Shaping a nanobody against a DUF371 protein

The starting design is a nanobody set against loops and strands of the DUF371 domain-containing protein from Saccharolobus solfataricus. All structures and outcomes here are computed, not measured, and real binding may differ.

Target: MIAIDKVKIKGHHNVRAFHKTTLEITKDDYLTSRGDCIIGILANKGARDLSEDLKKIARNDKSFIYGVIRVKEFLDVVHGRGSSKFTFENQNKIIFRKSTFIEGSTVMINSDKAARDINREIIDLLKTEIEGEIIILASDQPLEDKEILRIVVNLNPRSST

Starting nanobody: QVQLQESGGGLVQAGGSLRLSCVASGRIDDDYEMVWFRQAPGKERKFVAAIHDDVTDYAESVKGRFTISRDNAKNTVHLQMNSLKPEDTAVYYCHSSLEGSDDDYWGKGTQVTVSS

Co-folded model of the target and the binder:
């Protein structure tokens, strides 16, 4: 069983993405150097806004969470785990963590990538006001990267609505 | 735990200046992001200016007129507001947060009123 949600983001000239243990996106319309973990601002969703189907699957200690960052033709895949302790209470931000620390913004733990591990071609683009997206997948079974990417490609890029 | 207290608000004529201060009672250092927000009656709270370490950001509506600064020796953040306009009338709130955490702290606000 797989649930998917898409989060739109925008870059900012202060994006640095040097944080070694976390990756964050935020609804905020500003960014300072506090955002060493922040790769995108003006997100259209925080953790609370994610789909109920995704939250249900992710609130399980045996679940798998994937984050696919897409900017122009570039993709990067972040792999981690869900937790029965996820609350999804934060309305403003979404965080992936290498650790197991959980707050209301945490939607992935045991992540294999933090902000500094993201493809620098993506990060360099996100240092402009470019639009991008993060596709979040929650699965009750492990997925291989080729299946993750096939799912993401089959989510047609939305023409404007 | 951080407690924040704003001061320096008041009534000023358009074109005038005010300097807001936000004094923190707990530990605030360069790792804390300090943000000024403002809220006009019946409106949502909006971003004005932010500082973390020496990196700043500003809302477009205040760029070139407002300057945020930090005085670590006094555990204080300032907002210098120049060329004030009636549309700057609002309650101004100081906000503090730490990177990678949900924890954040708000002051009680200070009223700024700009008359025509």
């Amino acid at each position: 069983m797989i649930a998917i949600d898409k989060v739109k983001i925008k870059g900012h000239h202060n994006v640095r993405a040097f944080h070694k243990t976390t990756l964050e996106i935020t609804k905020d319309d500003y960014l300072t150097s506090r955002g060493d973990c922040i790769i995108g601002i003006l997100a259209n969703k925080g953790a609370r806004d994610l789909s109920e189907d995704l939250k249900k699957i992710a609130r399980n200690d045996k679940s798998f969470i994937y984050g696919v960052i897409r900017v122009k033709e570039f993709l990067d895949v972040v792999h981690g785990r869900g937790s029965s302790k996820f609350t999804f209470e934060n309305q403003n931000k979404i965080i992936f963590r290498k650790s197991t620390f959980i707050e209301g913004s945490t939607v992935m733990i045991n992540s294999d990538k933090a902000a500094r591990d993201i493809n620098r071609e993506i990060i360099d683009l996100l240092k402009t006001e470019i639009e991008g997206e993060i596709i979040i997948l929650a699965s009750d079974q492990p997925l291989e990267d080729k299946e993750i990417l096939r799912i993401v490609v089959n989510l047609n890029p939305r023409s404007s609505t | 735990q951080v407690q924040l207290q704003e001061s320096g608000g008041g009534l000023v004529q358009a074109g005038g200046s005010l300097r807001l201060s936000c004094v923190a009672s707990g530990r605030i250092d360069d790792d804390y992001e300090m943000v000024w927000f403002r809220q006009a009656p019946g409106k949502e709270r909006k971003f004005v200016a932010a500082i973390h370490d020496d990196v700043t950001d500003y809302a477009e509506s205040v760029k070139g007129r407002f300057t945020i600064s930090r005085d670590n020796a006094k555990n204080t953040v300032h907002l210098q507001m120049n060329s004030l306009k009636p549309e700057d009338t609002a309650v101004y709130y100081c906000h503090s947060s730490l990177e990678g955490s949900d924890d954040d702290y708000w002051g009680k606000g200070t009223q700024v009123t700009v008359s025509s």

Numbering is sequential along each chain, not by antibody convention, and residues are the nanobody's unless labelled as the target's. V35, F37, F47 and A50 surround target Y30. E33, H52, V55 and D57 line the adjoining loop, target L31 to R34, while CDR3 residues 99 to 102 supply further hydrogen bonds. Each candidate is made from the parent, the best design so far.

Q: What comes of A50V+S101T, in CDR2 and CDR3?

A: Predicted affinity decreases. In the parent, A50 touches target Y30 and the S101 backbone hydrogen-bonds to target K93. Both mutations add branching, but the candidate cannot be placed reliably enough to show a cause.

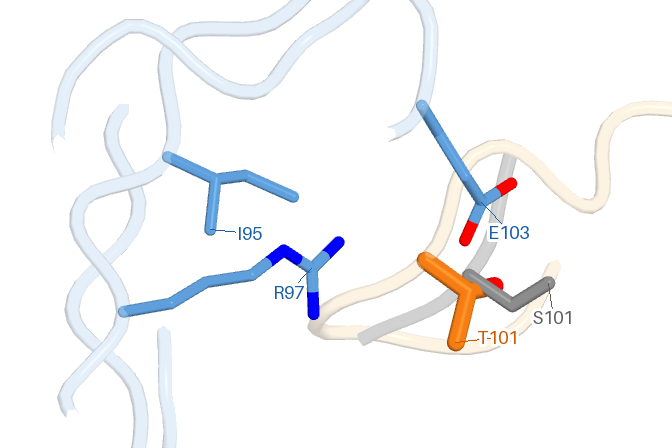
S101T near target I95, R97 and E103, with the old side chain gray, the new one orange and target residues blue. These views use one predicted model apiece and draw its polar contacts as dashes; the text goes by what most predictions agree on, which may be fewer bonds.

Q: How do two aromatics fare, E33W+D57F in CDR1 and CDR2?

A: They are strongly disfavored by the calculation. E33 hydrogen-bonds to target T32, and D57 to target H12 and the target L31 backbone. The new contacts are uncertain, but neither ring can replace a carboxylate as an acceptor.

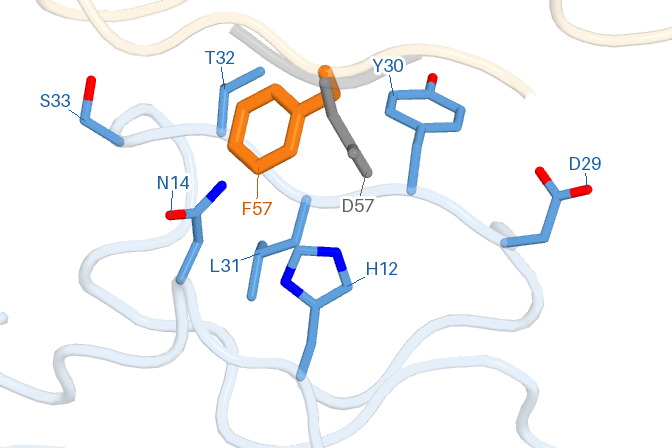
D57F, overlaid on the parent's pose, near target H12, Y30 and L31.

Q: What about D57M alone?

A: Predicted affinity decreases sharply, with no dependable pose. Methionine probably cannot sustain the aspartate's hydrogen bonds, which this parent seems to need.

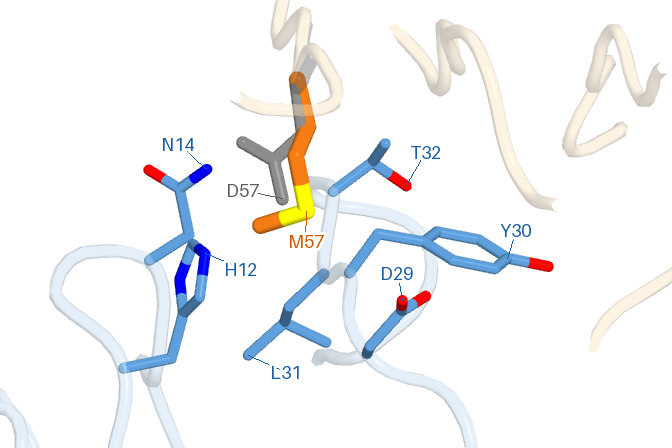
D57M, overlaid on the parent's pose, beside target H12 and L31.

Q: And A50V alone?

A: It is predicted to destabilize the complex. Valine may crowd target Y30 in this parent's arrangement, though its placement is unresolved.

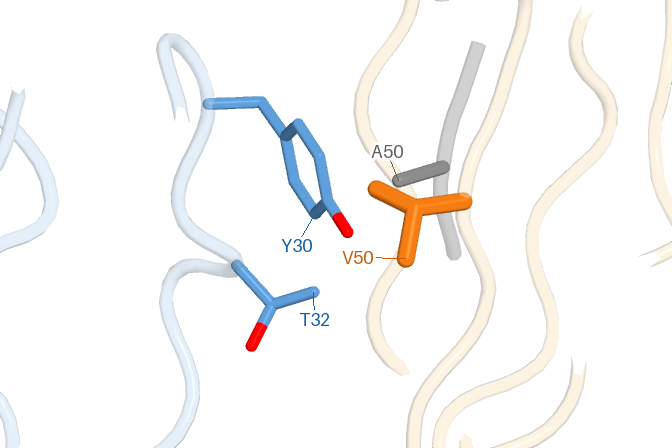
A50V beside target Y30 and T32.

Q: What follows from E33R+H52P, in CDR1 and CDR2?

A: The calculation strongly disfavors the pair and settles on no clear pose. H52 hydrogen-bonds to target S33 and R34. Proline removes its ring and backbone NH, while R33 could repel target R34; either may contribute.

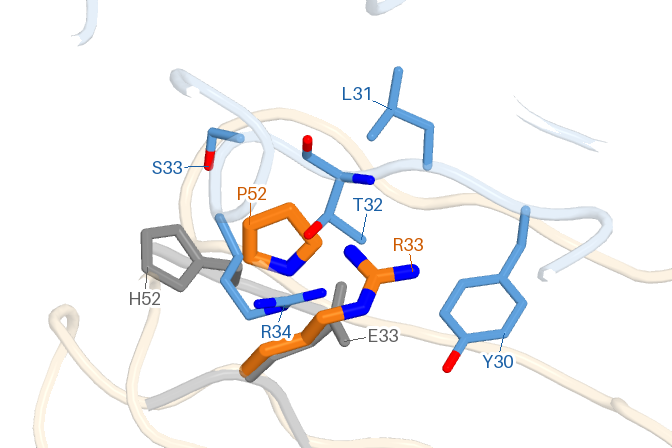
E33R+H52P, overlaid on the parent's pose, along target T32, S33 and R34.

Q: How does I51Y+D57T+D103E, spanning CDR2 and CDR3, compare?

A: Predicted affinity decreases. I51 only grazes target T32, as D103 does target E103. Shortening the well-connected D57 is therefore a suspect, but the new geometry is unknown.

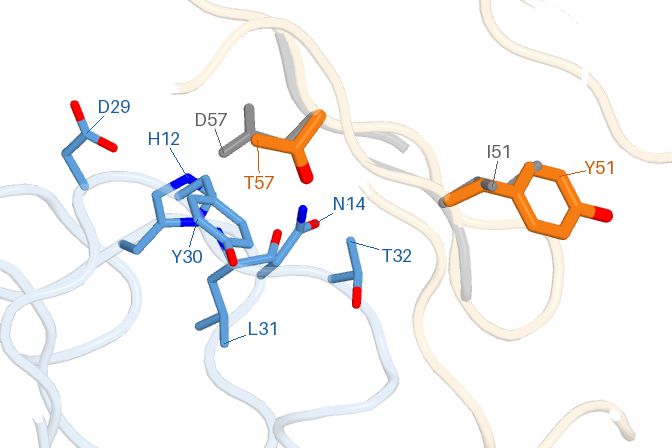
I51Y+D57T, overlaid on the parent's pose, near target H12, L31 and T32.

Q: What is the effect of E33A+D57H?

A: It is predicted to destabilize the complex greatly. Alanine cannot keep the side-chain bond to target T32, and histidine may fit poorly beside target H12, although no reliable pose confirms this.

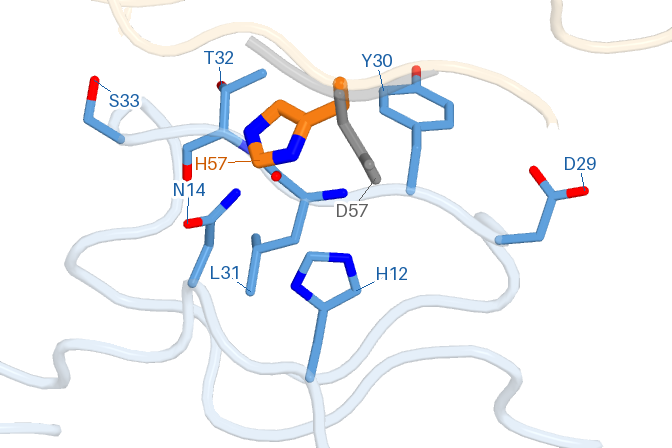
D57H, overlaid on the parent's pose, near target H12 and Y30.

Q: And E33Q+D57Y, at the same positions?

A: Predicted affinity decreases steeply. Both replacements can hydrogen-bond, so polarity alone seems insufficient. Lost charge or tyrosine's bulk could matter, but the contacts are unresolved.

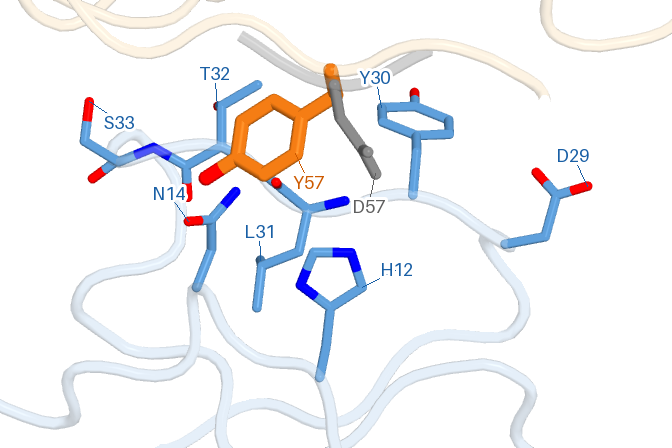
D57Y, overlaid on the parent's pose, near target H12, Y30 and L31.

Q: What does I51L+D57T do within CDR2?

A: This candidate is disfavored by the calculation, and its placement is doubtful. Leucine is a conservative change at a marginal contact, whereas threonine may fall short of target H12 and L31.

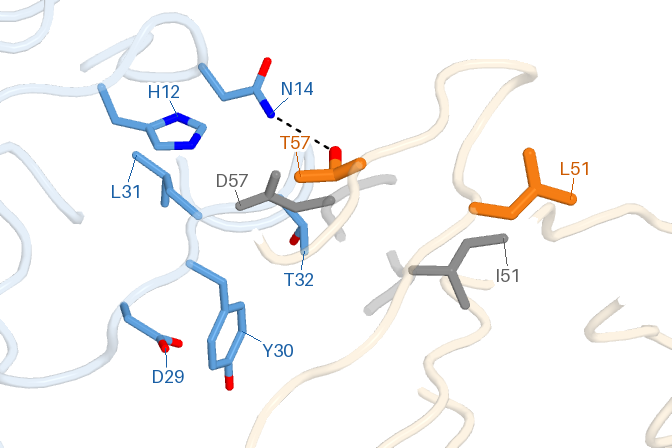
I51L+D57T near target H12, L31 and T32.

Q: How does V35S+D57S+S97L, one mutation per CDR, fare?

A: A large destabilization is predicted, without a trustworthy pose. The serines plausibly thin the packing around target Y30, and leucine adds bulk where S97 brushes target R34. Their effects cannot be separated.

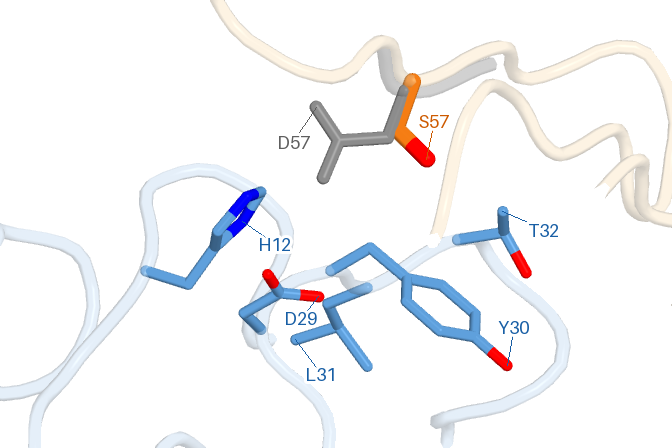
D57S, overlaid on the parent's pose, beside target H12, Y30 and L31.

Q: What happens with S97G in CDR3?

A: Predicted affinity increases, and this candidate becomes the parent. Serine only skims target R34 and glycine makes no lasting contact, so direct contacts do not explain the gain. Glycine may let CDR3 settle differently.

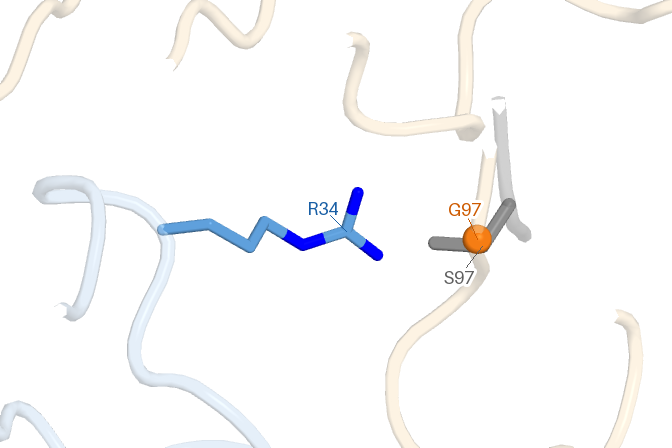
S97G near target R34.

Q: What does A50V+E99R, in CDR2 and CDR3, do to this parent?

A: The pair is predicted to stabilize the complex and is carried forward. E99 hydrogen-bonds to the target backbone from G35 to I38; R99 instead forms salt bridges with target E24 and D28, still touching target I38. V50 contacts target T32 as well as Y30.

Elsewhere, D54 gains a salt bridge to target R34, and E33 and D57 lose their hydrogen bonds to target T32, H12 and L31. Since A50V alone is disfavored earlier, charge pairing is a plausible driver, but the parent differs and R99 is not isolated.

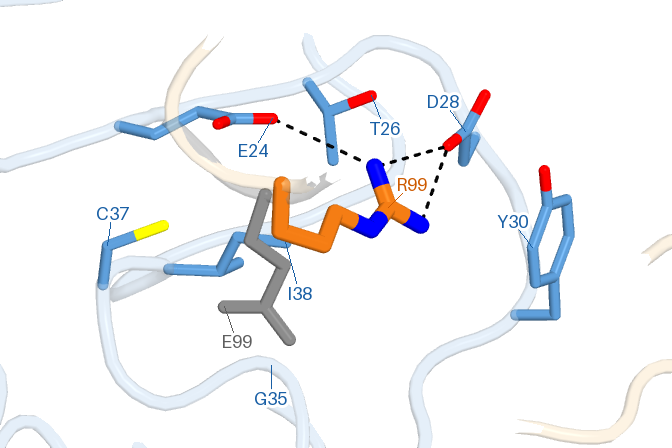
E99R among target E24, D28 and I38.

Q: What comes of S101T+D102V in CDR3?

A: Predicted affinity decreases greatly. D102 hydrogen-bonds to target N90 and S105 and to the backbone of target G104 and S105. The candidate's pose is uncertain, but valine's side chain cannot make those bonds, a likely cost.

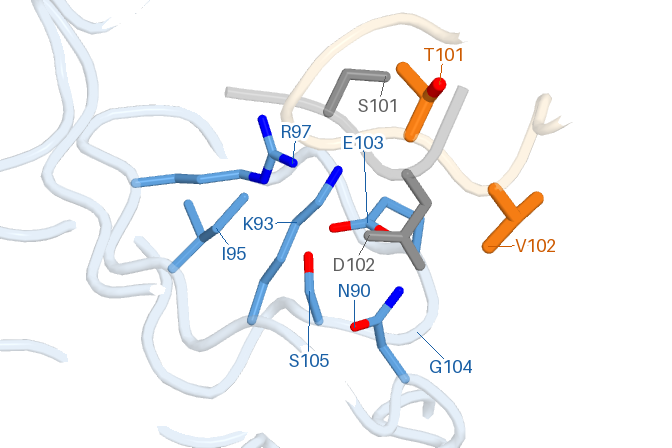
S101T+D102V near target N90, K93, G104 and S105.

Q: How about V55F+S101I+D103E, across CDR2 and CDR3?

A: The calculation strongly disfavors it. V55 rests against target T32 and R34, and the S101 backbone bonds to target K93. Larger side chains might disturb either site, but no firm pose shows how.

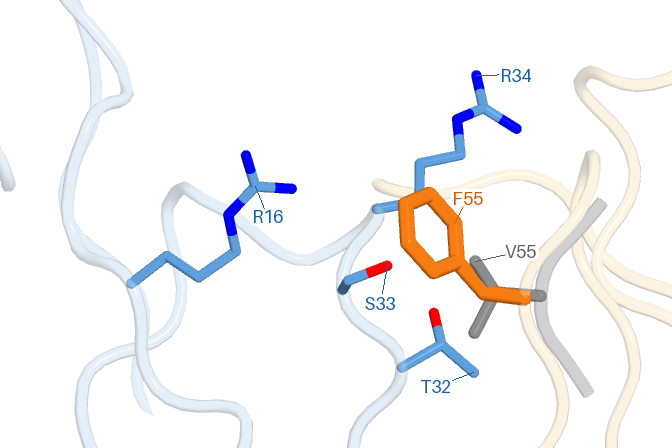
V55F near target T32, S33 and R34.

Q: What results from D53E+R99H+G100N, in the same loops?

A: It is predicted to destabilize the complex severely, leaving the contacts undefined. Histidine probably forfeits R99's salt bridges. Lengthening D53 may also upset its pairing with target R34, and replacing G100 may strain backbone bonds to target E24 and R97.

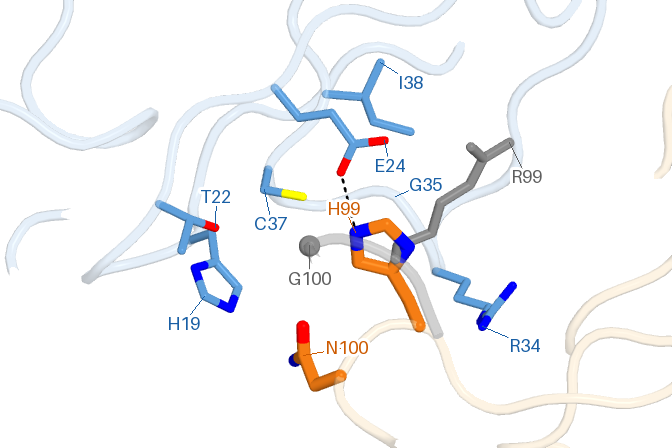
R99H+G100N near target E24, C37 and I38.

Q: And R99F by itself?

A: Predicted affinity decreases sharply, with no settled pose. Phenylalanine cannot pair with target E24 and D28, suggesting that bulk is no substitute for polar contacts here.

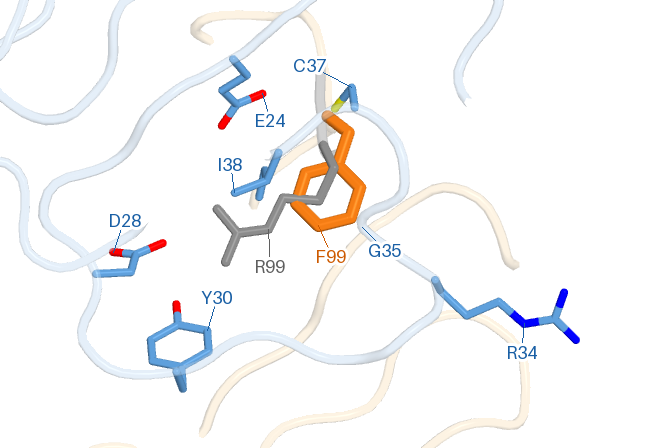
R99F near target E24, D28 and I38.

Q: What does H52Q+D57M+S101T, in CDR2 and CDR3, bring?

A: It is favored by the calculation and becomes the parent. Q52 keeps the contact with target R34 and adds a hydrogen bond to target T32. M57 lies against target H12, Y30 and L31, and T101 retains the backbone bond to target K93. V55 and D102 lose some packing, and D103 approaches the like-charged target E103.

D57M alone is strongly disfavored in the starting design, but by now D57 has lost its hydrogen bonds and merely grazes target L31, so replacing it probably costs little. No single mutation can be credited.

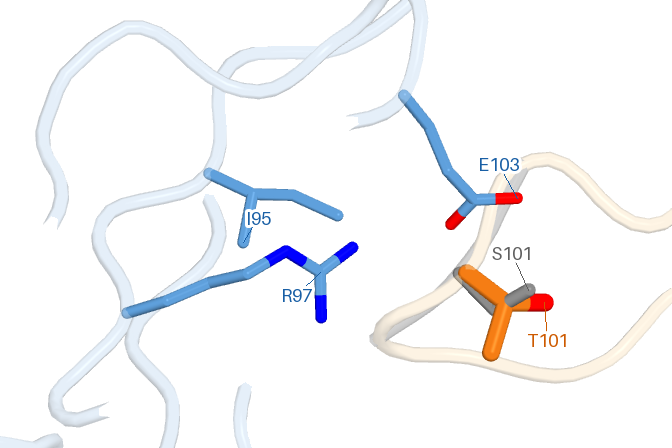
S101T near target I95, R97 and E103.

Q: What is the effect of V55I+D104S, also in CDR2 and CDR3?

A: Predicted affinity increases, and both mutations are kept. I55 meets target R34 as valine does, position 104 has no persistent contact either way, and D53 loses its packing against target R34. These contacts leave the gain unexplained.

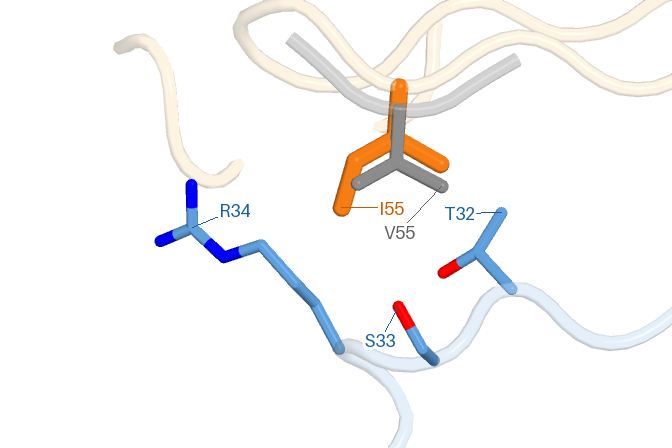
V55I beside target T32, S33 and R34.

The best design carries A50V+H52Q+V55I+D57M+S97G+E99R+S101T+D104S. Its predicted affinity is far above the start's, and its interface is modelled with confidence.

Final nanobody: QVQLQESGGGLVQAGGSLRLSCVASGRIDDDYEMVWFRQAPGKERKFVAVIQDDITMYAESVKGRFTISRDNAKNTVHLQMNSLKPEDTAVYYCHSGLRGTDDSYWGKGTQVTVSS

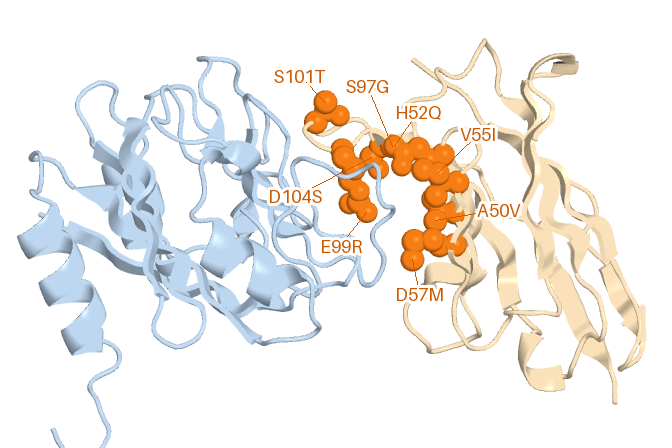
The final complex, with the target pale blue, the nanobody pale orange and side chains that differ from the start as orange spheres.

Against this target, the predictions favor a hydrophobic cradle of V35, F37, F47 and V50 around target Y30. They place the acids D31 and D53 beside target R34, with I55 packing against it and Q52 hydrogen-bonding to target T32. In CDR3 they favor glycine at 97 and arginine at 99, facing target E24 and D28, while retaining the backbone bonds of G100 and T101 and the polar network of D102.

They argue against phenylalanine at 99 and, less directly, against a hydrophobic residue at 102 or a side chain at 100. Position 57 depends on context: aspartate is favored while its hydrogen bonds hold, and methionine appears in a favored candidate only after the interface has shifted.